User: The target is the PhiH1 repressor from Halobacteria, or possibly one domain of it, and the binder is a nanobody.

Target sequence: MSRADDRILEHLSERGPDTPKEMADSGCVRFSRQHINQRCKKLVTYGLLVHLENGVYDITRDGKQYLDGELDARDLEAK

Starting nanobody: QVQLQESGGGLVQAGGSLRLSCAASGNSDLLYIMGWYRQAPGKEREFVAAINWEGHAHYADSVKGRFTISRDNAKNTVYLQMNSLKPEDTAVYYCASALRSYWGQGTQVTVSS

The two are predicted to dock like this:
Amino acid sequence: MSRADDRILEHLSERGPDTPKEMADSGCVRFSRQHINQRCKKLVTYGLLVHLENGVYDITRDGKQYLDGELDARDLEAK
Amino acid sequence: QVQLQESGGGLVQAGGSLRLSCAASGNSDLLYIMGWYRQAPGKEREFVAAINWEGHAHYADSVKGRFTISRDNAKNTVYLQMNSLKPEDTAVYYCASALRSYWGQGTQVTVSS
Repeated sequence: MSRADDRILEHLSERGPDTPKEMADSGCVRFSRQHINQRCKKLVTYGLLVHLENGVYDITRDGKQYLDGELDARDLEAK
Repeated sequence: QVQLQESGGGLVQAGGSLRLSCAASGNSDLLYIMGWYRQAPGKEREFVAAINWEGHAHYADSVKGRFTISRDNAKNTVYLQMNSLKPEDTAVYYCASALRSYWGQGTQVTVSS
């Protein structure tokens, strides 16, 4: 897990599906668009996000449980 | 495991409406985000709409304002209300869950001019 991951998950949980560009532009996820995009792809491999279309991501149930402290990061499957 | 069954397709005149349903069963984690895709003959499958468990929805630009996705979490059923239908909406519509890992068999929607 990276420092950006919690901010991405929080944004998507509160705002719904979004793109790395819009997350970067929002001012709430204070990382570069490129870094957010890299982390979104990684979070999909962890099962915390899904990719819907054209760079749009949404949070999964596991992603919500991670934010609530109900899912330990060590329980995530490495690919 | 997830099982998905679409219904509600058919033939409709341009400007008309249809409501598609997708009854889902299986692992509730895999049903958290559900959506609709469509495929016209000779074309690649394309995204139509998705909705998460909390009701946040996303729509493809080509259907925004005309289609509404909704869900009933108690019934594990997702709906697609399609209004102002156009001939270019003609396709097989597929219900999908979990990163497009699970698909229904599809329902045909045909819009005549």

Where does it sit?

Model: The site combines the target's strand residues V50, L52, E53, V56 and D58 with two flanks: a helix end and loop from S13 to P17, and the stretch from T60 to K64. The nanobody meets it with all three CDR loops and framework residue F47. Numbering runs sequentially along each chain, not by an antibody scheme. All structures and effects on binding here are computed estimates, not measurements.

User: What does S28G, in the binder's CDR1, do?

Model: It is predicted to leave binding about unchanged. The serine only grazes the target's R61, and glycine has no lasting contact, so there seems to be little to lose. The starting design remains the running best.

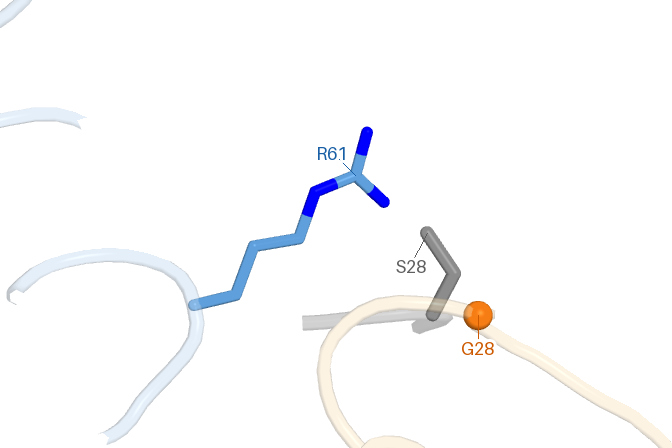
S28G near target R61, with the old side chain gray, the new one orange and target residues blue. The close-ups each come from a single predicted structure, whose polar contacts are dashed; the text follows the consensus of the predictions, so the two can differ.

User: And H58G, in CDR2?

Model: That mutation is predicted to weaken binding severely. Binder H58 rests against the target's P17, E53 and V56 and hydrogen-bonds to E53. Glycine has no side chain for either job, which probably explains why the variant has no reliable placement on the target.

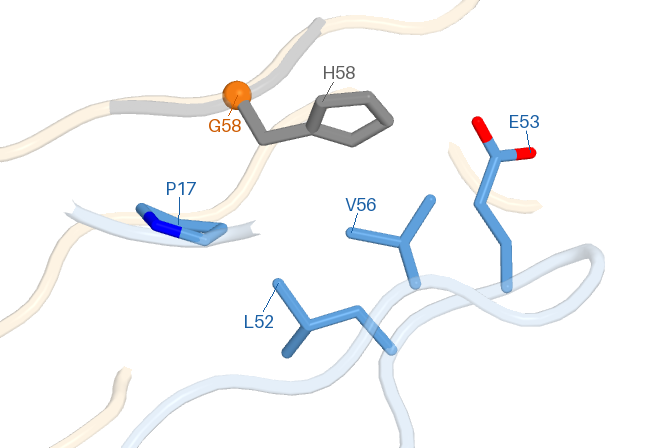
H58G overlaid on the earlier pose, with target P17, L52, E53 and V56.

User: How does H56F fare in the same loop?

Model: H56F is predicted to improve binding. The histidine touches the target's G16, while phenylalanine lies against both R15 and G16. Glycine leaves the backbone exposed, and a larger, less polar ring plausibly covers that surface better. This variant becomes the running best, so F56 is carried forward.

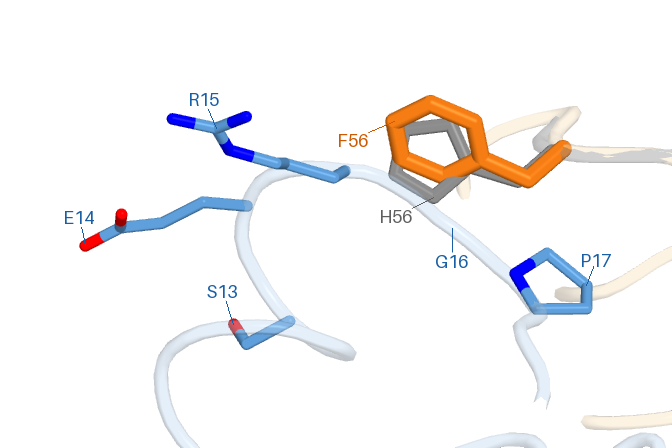
H56F beside target residues S13 to P17.

User: What about E54D, also in CDR2?

Model: It is computed to be highly unfavorable. Binder E54 forms a salt bridge with the target's K64, whereas the aspartate variant finds no convincing pose. The charge is the same but the side chain is one carbon shorter, so reach may be what matters.

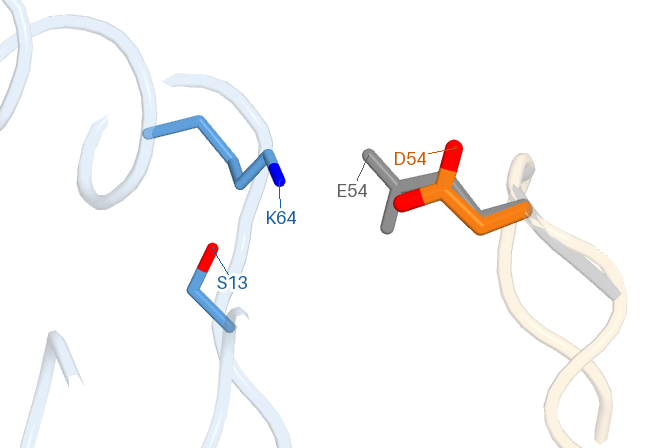
E54D overlaid on the earlier pose, with target S13 and K64.

User: Suppose the two mutations E54D/H58Y are made together.

Model: The pair is predicted to impair binding greatly, with no dependable pose. At stake are binder E54's salt bridge to target K64 and binder H58's fit against target P17, L52, E53 and V56, including its hydrogen bond. E54D alone already gives such a result, so this says little about tyrosine.

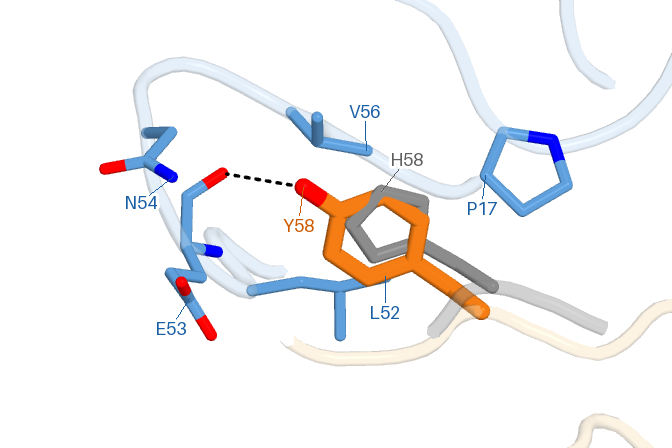
H58Y with target P17, L52, E53, N54 and V56.

User: What happens with A50T/F56M, both in CDR2?

Model: This variant is predicted to be very damaging, and its position on the target becomes uncertain. In the running best, binder A50 touches target L52, and binder F56 covers target R15 and G16. Branched threonine could crowd the leucine, and flexible methionine lacks a flat face, but the two effects cannot be separated.

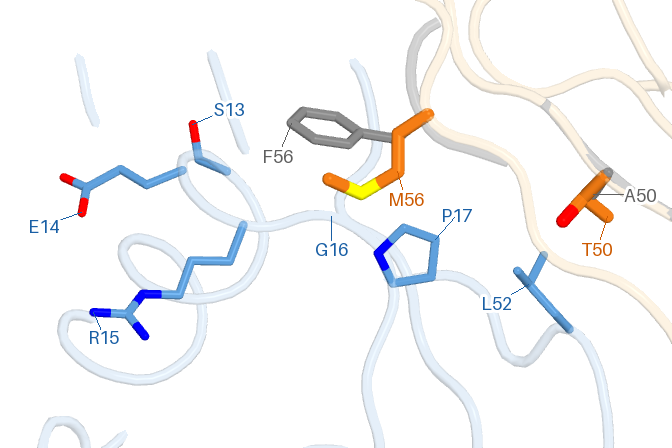
A50T/F56M overlaid on the earlier pose, with target S13 to P17 and L52.

User: How about D29I/I33V in CDR1?

Model: Together they are predicted to weaken binding sharply. Before, binder D29 makes a salt bridge with target R61, and binder I33 nestles against target V50, D58 and T60. Afterward the nanobody sits differently, with I29 making no stable contact and V33 touching target L52. Either the lost charge or the smaller side chain could drive the shift.

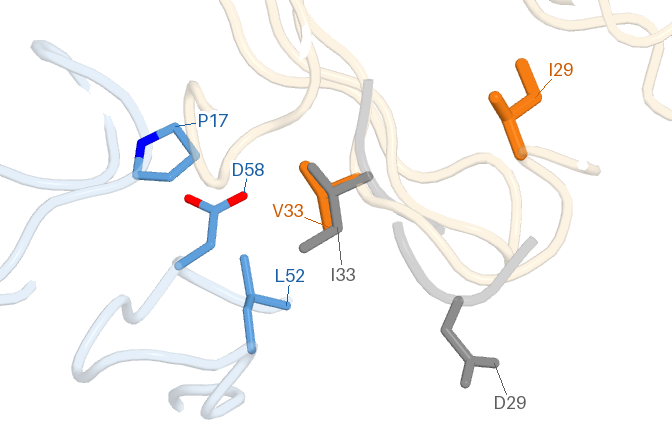
D29I/I33V with the old binder overlaid on the new pose, showing target P17, L52 and D58.

User: And E54W/R100Y, spanning CDR2 and CDR3?

Model: The combination is computed to be strongly unfavorable, leaving no trustworthy pose. Tryptophan cannot replace binder E54's salt bridge with target K64, and tyrosine removes the arginine that hydrogen-bonds to the backbone of target H51. Either loss could be responsible.

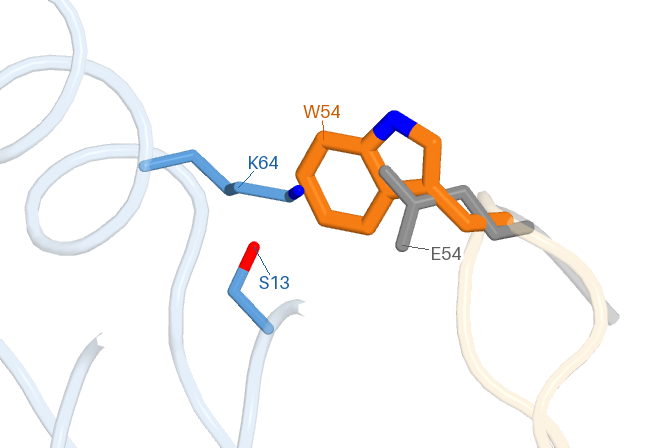
E54W with target S13 and K64.

User: What does D29N do by itself?

Model: D29N is predicted to impair binding heavily. Binder D29 both leans on target R61 and pairs with its positive charge. Asparagine is nearly the same shape but neutral, and the variant has no well-defined pose, which points to the charge as the important feature.

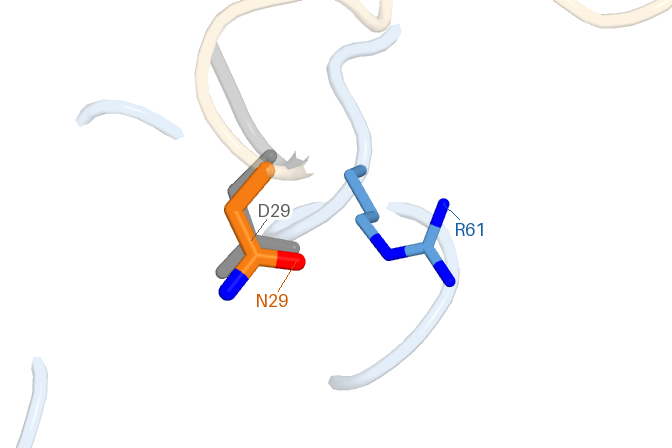
D29N overlaid on the earlier pose, with target R61.

User: Back in CDR2, what about H58N?

Model: It is predicted to be severely damaging, and no credible pose emerges. Asparagine can form hydrogen bonds, as binder H58 does with target E53, but it has no ring to lay against target P17, L52 and V56. Polarity alone appears insufficient.

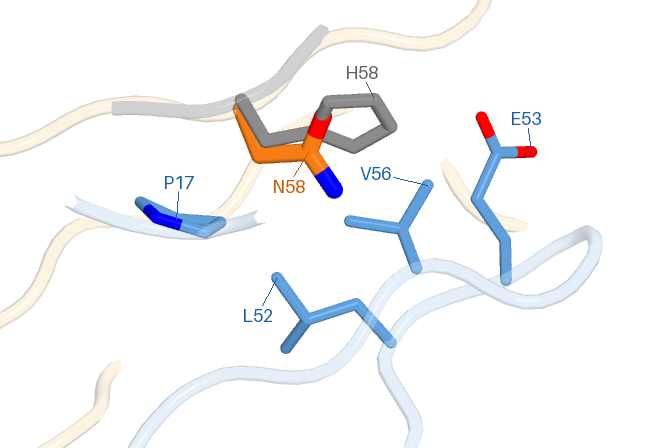
H58N overlaid on the earlier pose, with target P17, L52, E53 and V56.

User: And F56L?

Model: Leucine there is predicted to weaken binding substantially. The contact of binder F56 with target R15 and G16 gives way to an unresolved pose. Leucine is hydrophobic too, but shorter and branched. Since the original histidine also supports a pose, a flat ring seems to count for more than greasiness.

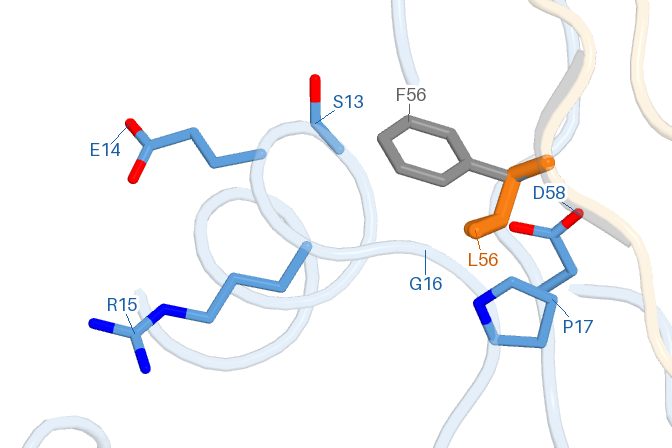
F56L overlaid on the earlier pose, with target S13 to P17 and D58.

User: What comes of L30D/Y59K, in CDR1 and CDR2?

Model: This pair is predicted to strengthen binding. Binder position 30 has no persistent target contact as leucine or aspartate, and position 59 only brushes target E53 as tyrosine or lysine. Elsewhere, binder L99 regains a contact with target V50 that the starting design has. The mutated residues' own contacts do not explain the gain, and neither can be credited alone. Both are carried forward in the new running best.

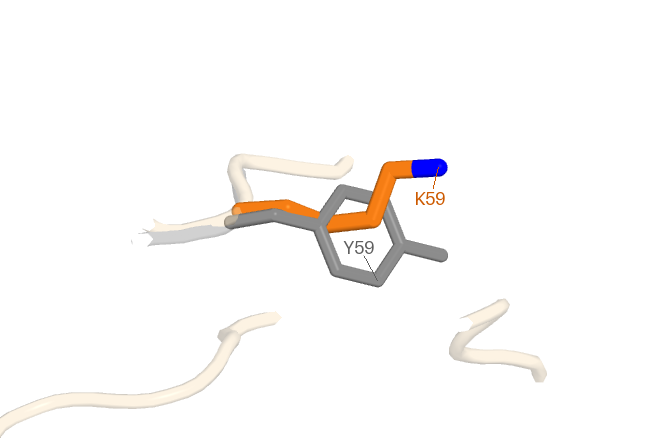
Y59K, with no target residue close enough to be drawn.

User: On that background, what does D29E do?

Model: Its computed effect on binding is roughly neutral. Glutamate keeps the contact and salt bridge with target R61, and it avoids the aspartate's close approach to the like-charged target D62, without a clear benefit. Set beside D29N, this suggests that charge matters more than length here. The running best keeps D29.

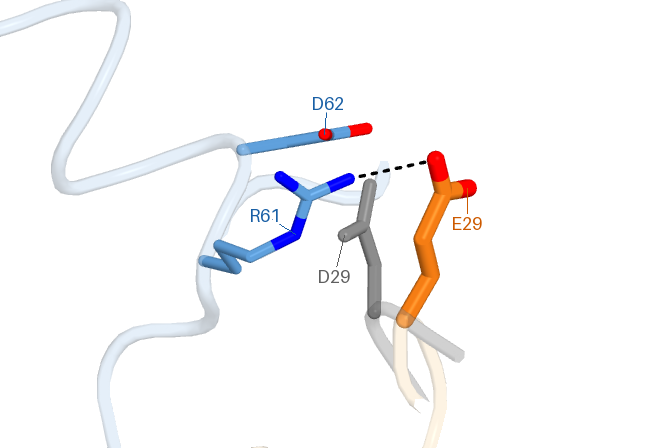
D29E with target R61 and D62.

User: How does I33L turn out?

Model: It is computed to be very unfavorable. In the running best, binder I33 sits against target D58, while the leucine variant cannot be placed reliably. The two side chains have the same volume but branch at different points, so the fit probably depends on shape.

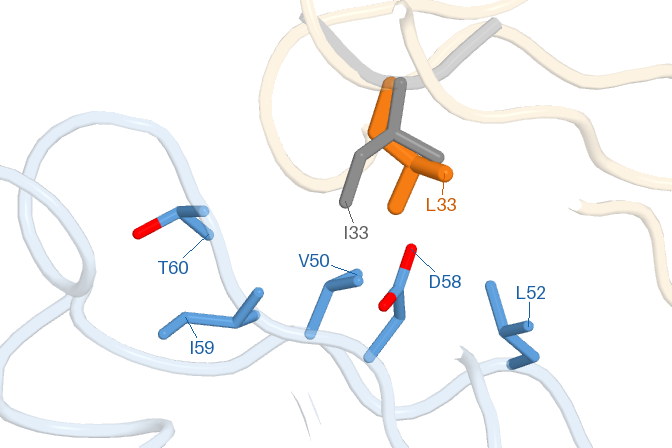
I33L with target V50, L52, D58, I59 and T60.

User: What about H58L?

Model: A large weakening of binding is predicted, with no settled pose. Leucine might suit the nonpolar P17 and V56 of the target, but it cannot reproduce histidine's hydrogen bond to target E53 or its flat shape.

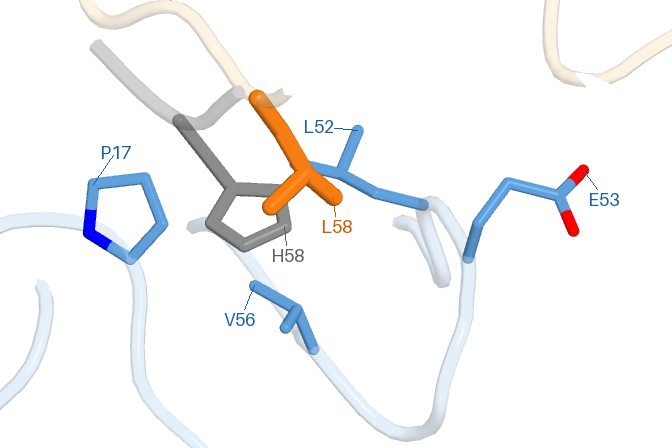
H58L with target P17, L52, E53 and V56.

User: And H58F?

Model: Phenylalanine is also predicted to impair binding severely, and the pose is again uncertain. It offers a ring for target P17 and V56, but a larger one with no nitrogen to bond with target E53. Taken with glycine, asparagine and leucine, this suggests the spot needs histidine's combination of a compact ring and a polar group.

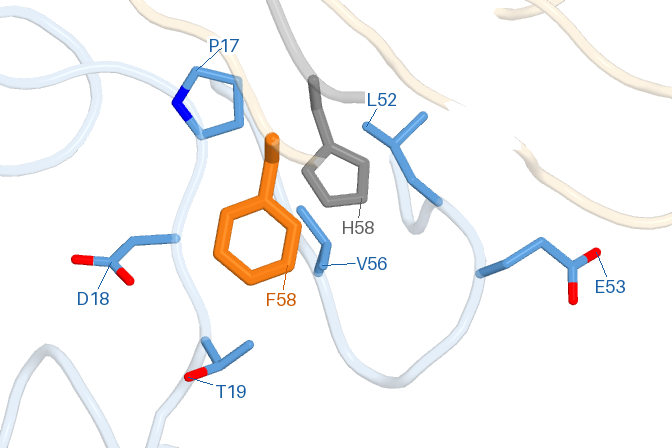
H58F with target P17, D18, T19, L52, E53 and V56.

User: What is the effect of F56Y?

Model: F56Y is predicted to be tolerated, with about the same binding. Binder F56 now lies along target E14, R15 and G16. Tyrosine keeps the contacts with R15 and G16 and hydrogen-bonds to the backbone of E14. That bond may merely repay the cost of taking the hydroxyl out of water. The running best keeps F56.

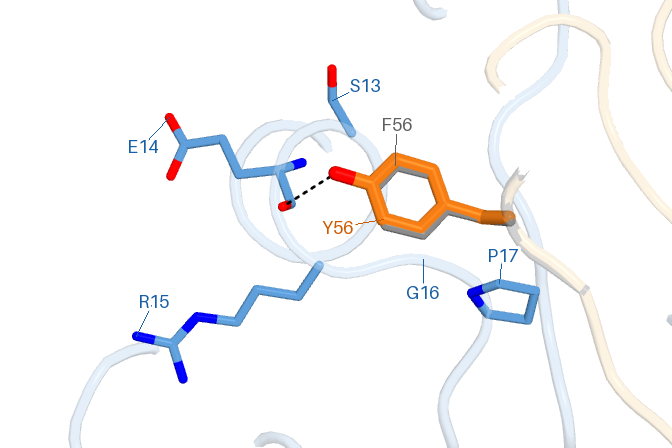
F56Y beside target residues S13 to P17.

User: And F56L, now with D30 and K59 in place?

Model: Once again it is predicted to be highly damaging. The ring's contacts with target E14, R15 and G16 are lost, and no firm pose replaces them. The same result on both backgrounds supports a preference for an aromatic side chain.

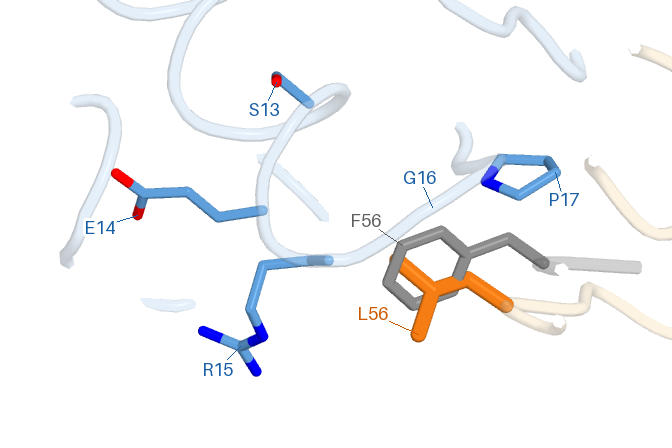
F56L with target residues S13 to P17.

User: Which design is best overall?

Model: The one carrying L30D/H56F/Y59K. It is predicted to bind far better than the start, although its modelled interface is only moderately certain.

Final sequence: QVQLQESGGGLVQAGGSLRLSCAASGNSDDLYIMGWYRQAPGKEREFVAAINWEGFAHKADSVKGRFTISRDNAKNTVYLQMNSLKPEDTAVYYCASALRSYWGQGTQVTVSS

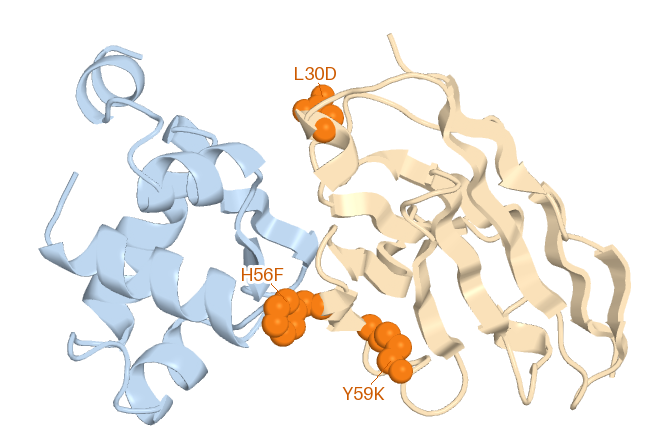
The whole final complex, with the target pale blue, the binder pale orange and the side chains that differ from the start as orange spheres.

User: So what does this target want from a binder?

Model: The predictions favor acidic side chains facing the target's R61 and K64: aspartate or glutamate at binder position 29, and the longer glutamate at 54. They favor an aromatic ring at binder 56, preferably phenylalanine or tyrosine, over target E14 to G16. Binder 58 does best as histidine, fitting against target P17 and V56 while bonding to E53, and binder 33 as isoleucine, against target D58.

Other binder residues complete the modelled interface, though none is tested alone. Y32 lies against target T60, R61 and K64, F47 and A50 meet target L52, N52 hydrogen-bonds to target D58, and A98 and L99 cover target V50.

In the binder, the predictions argue against neutralizing position 29, shortening 54, putting leucine at 33 or 56, and replacing H58. Even swaps that look conservative can be costly when they change charge, reach or shape at these positions.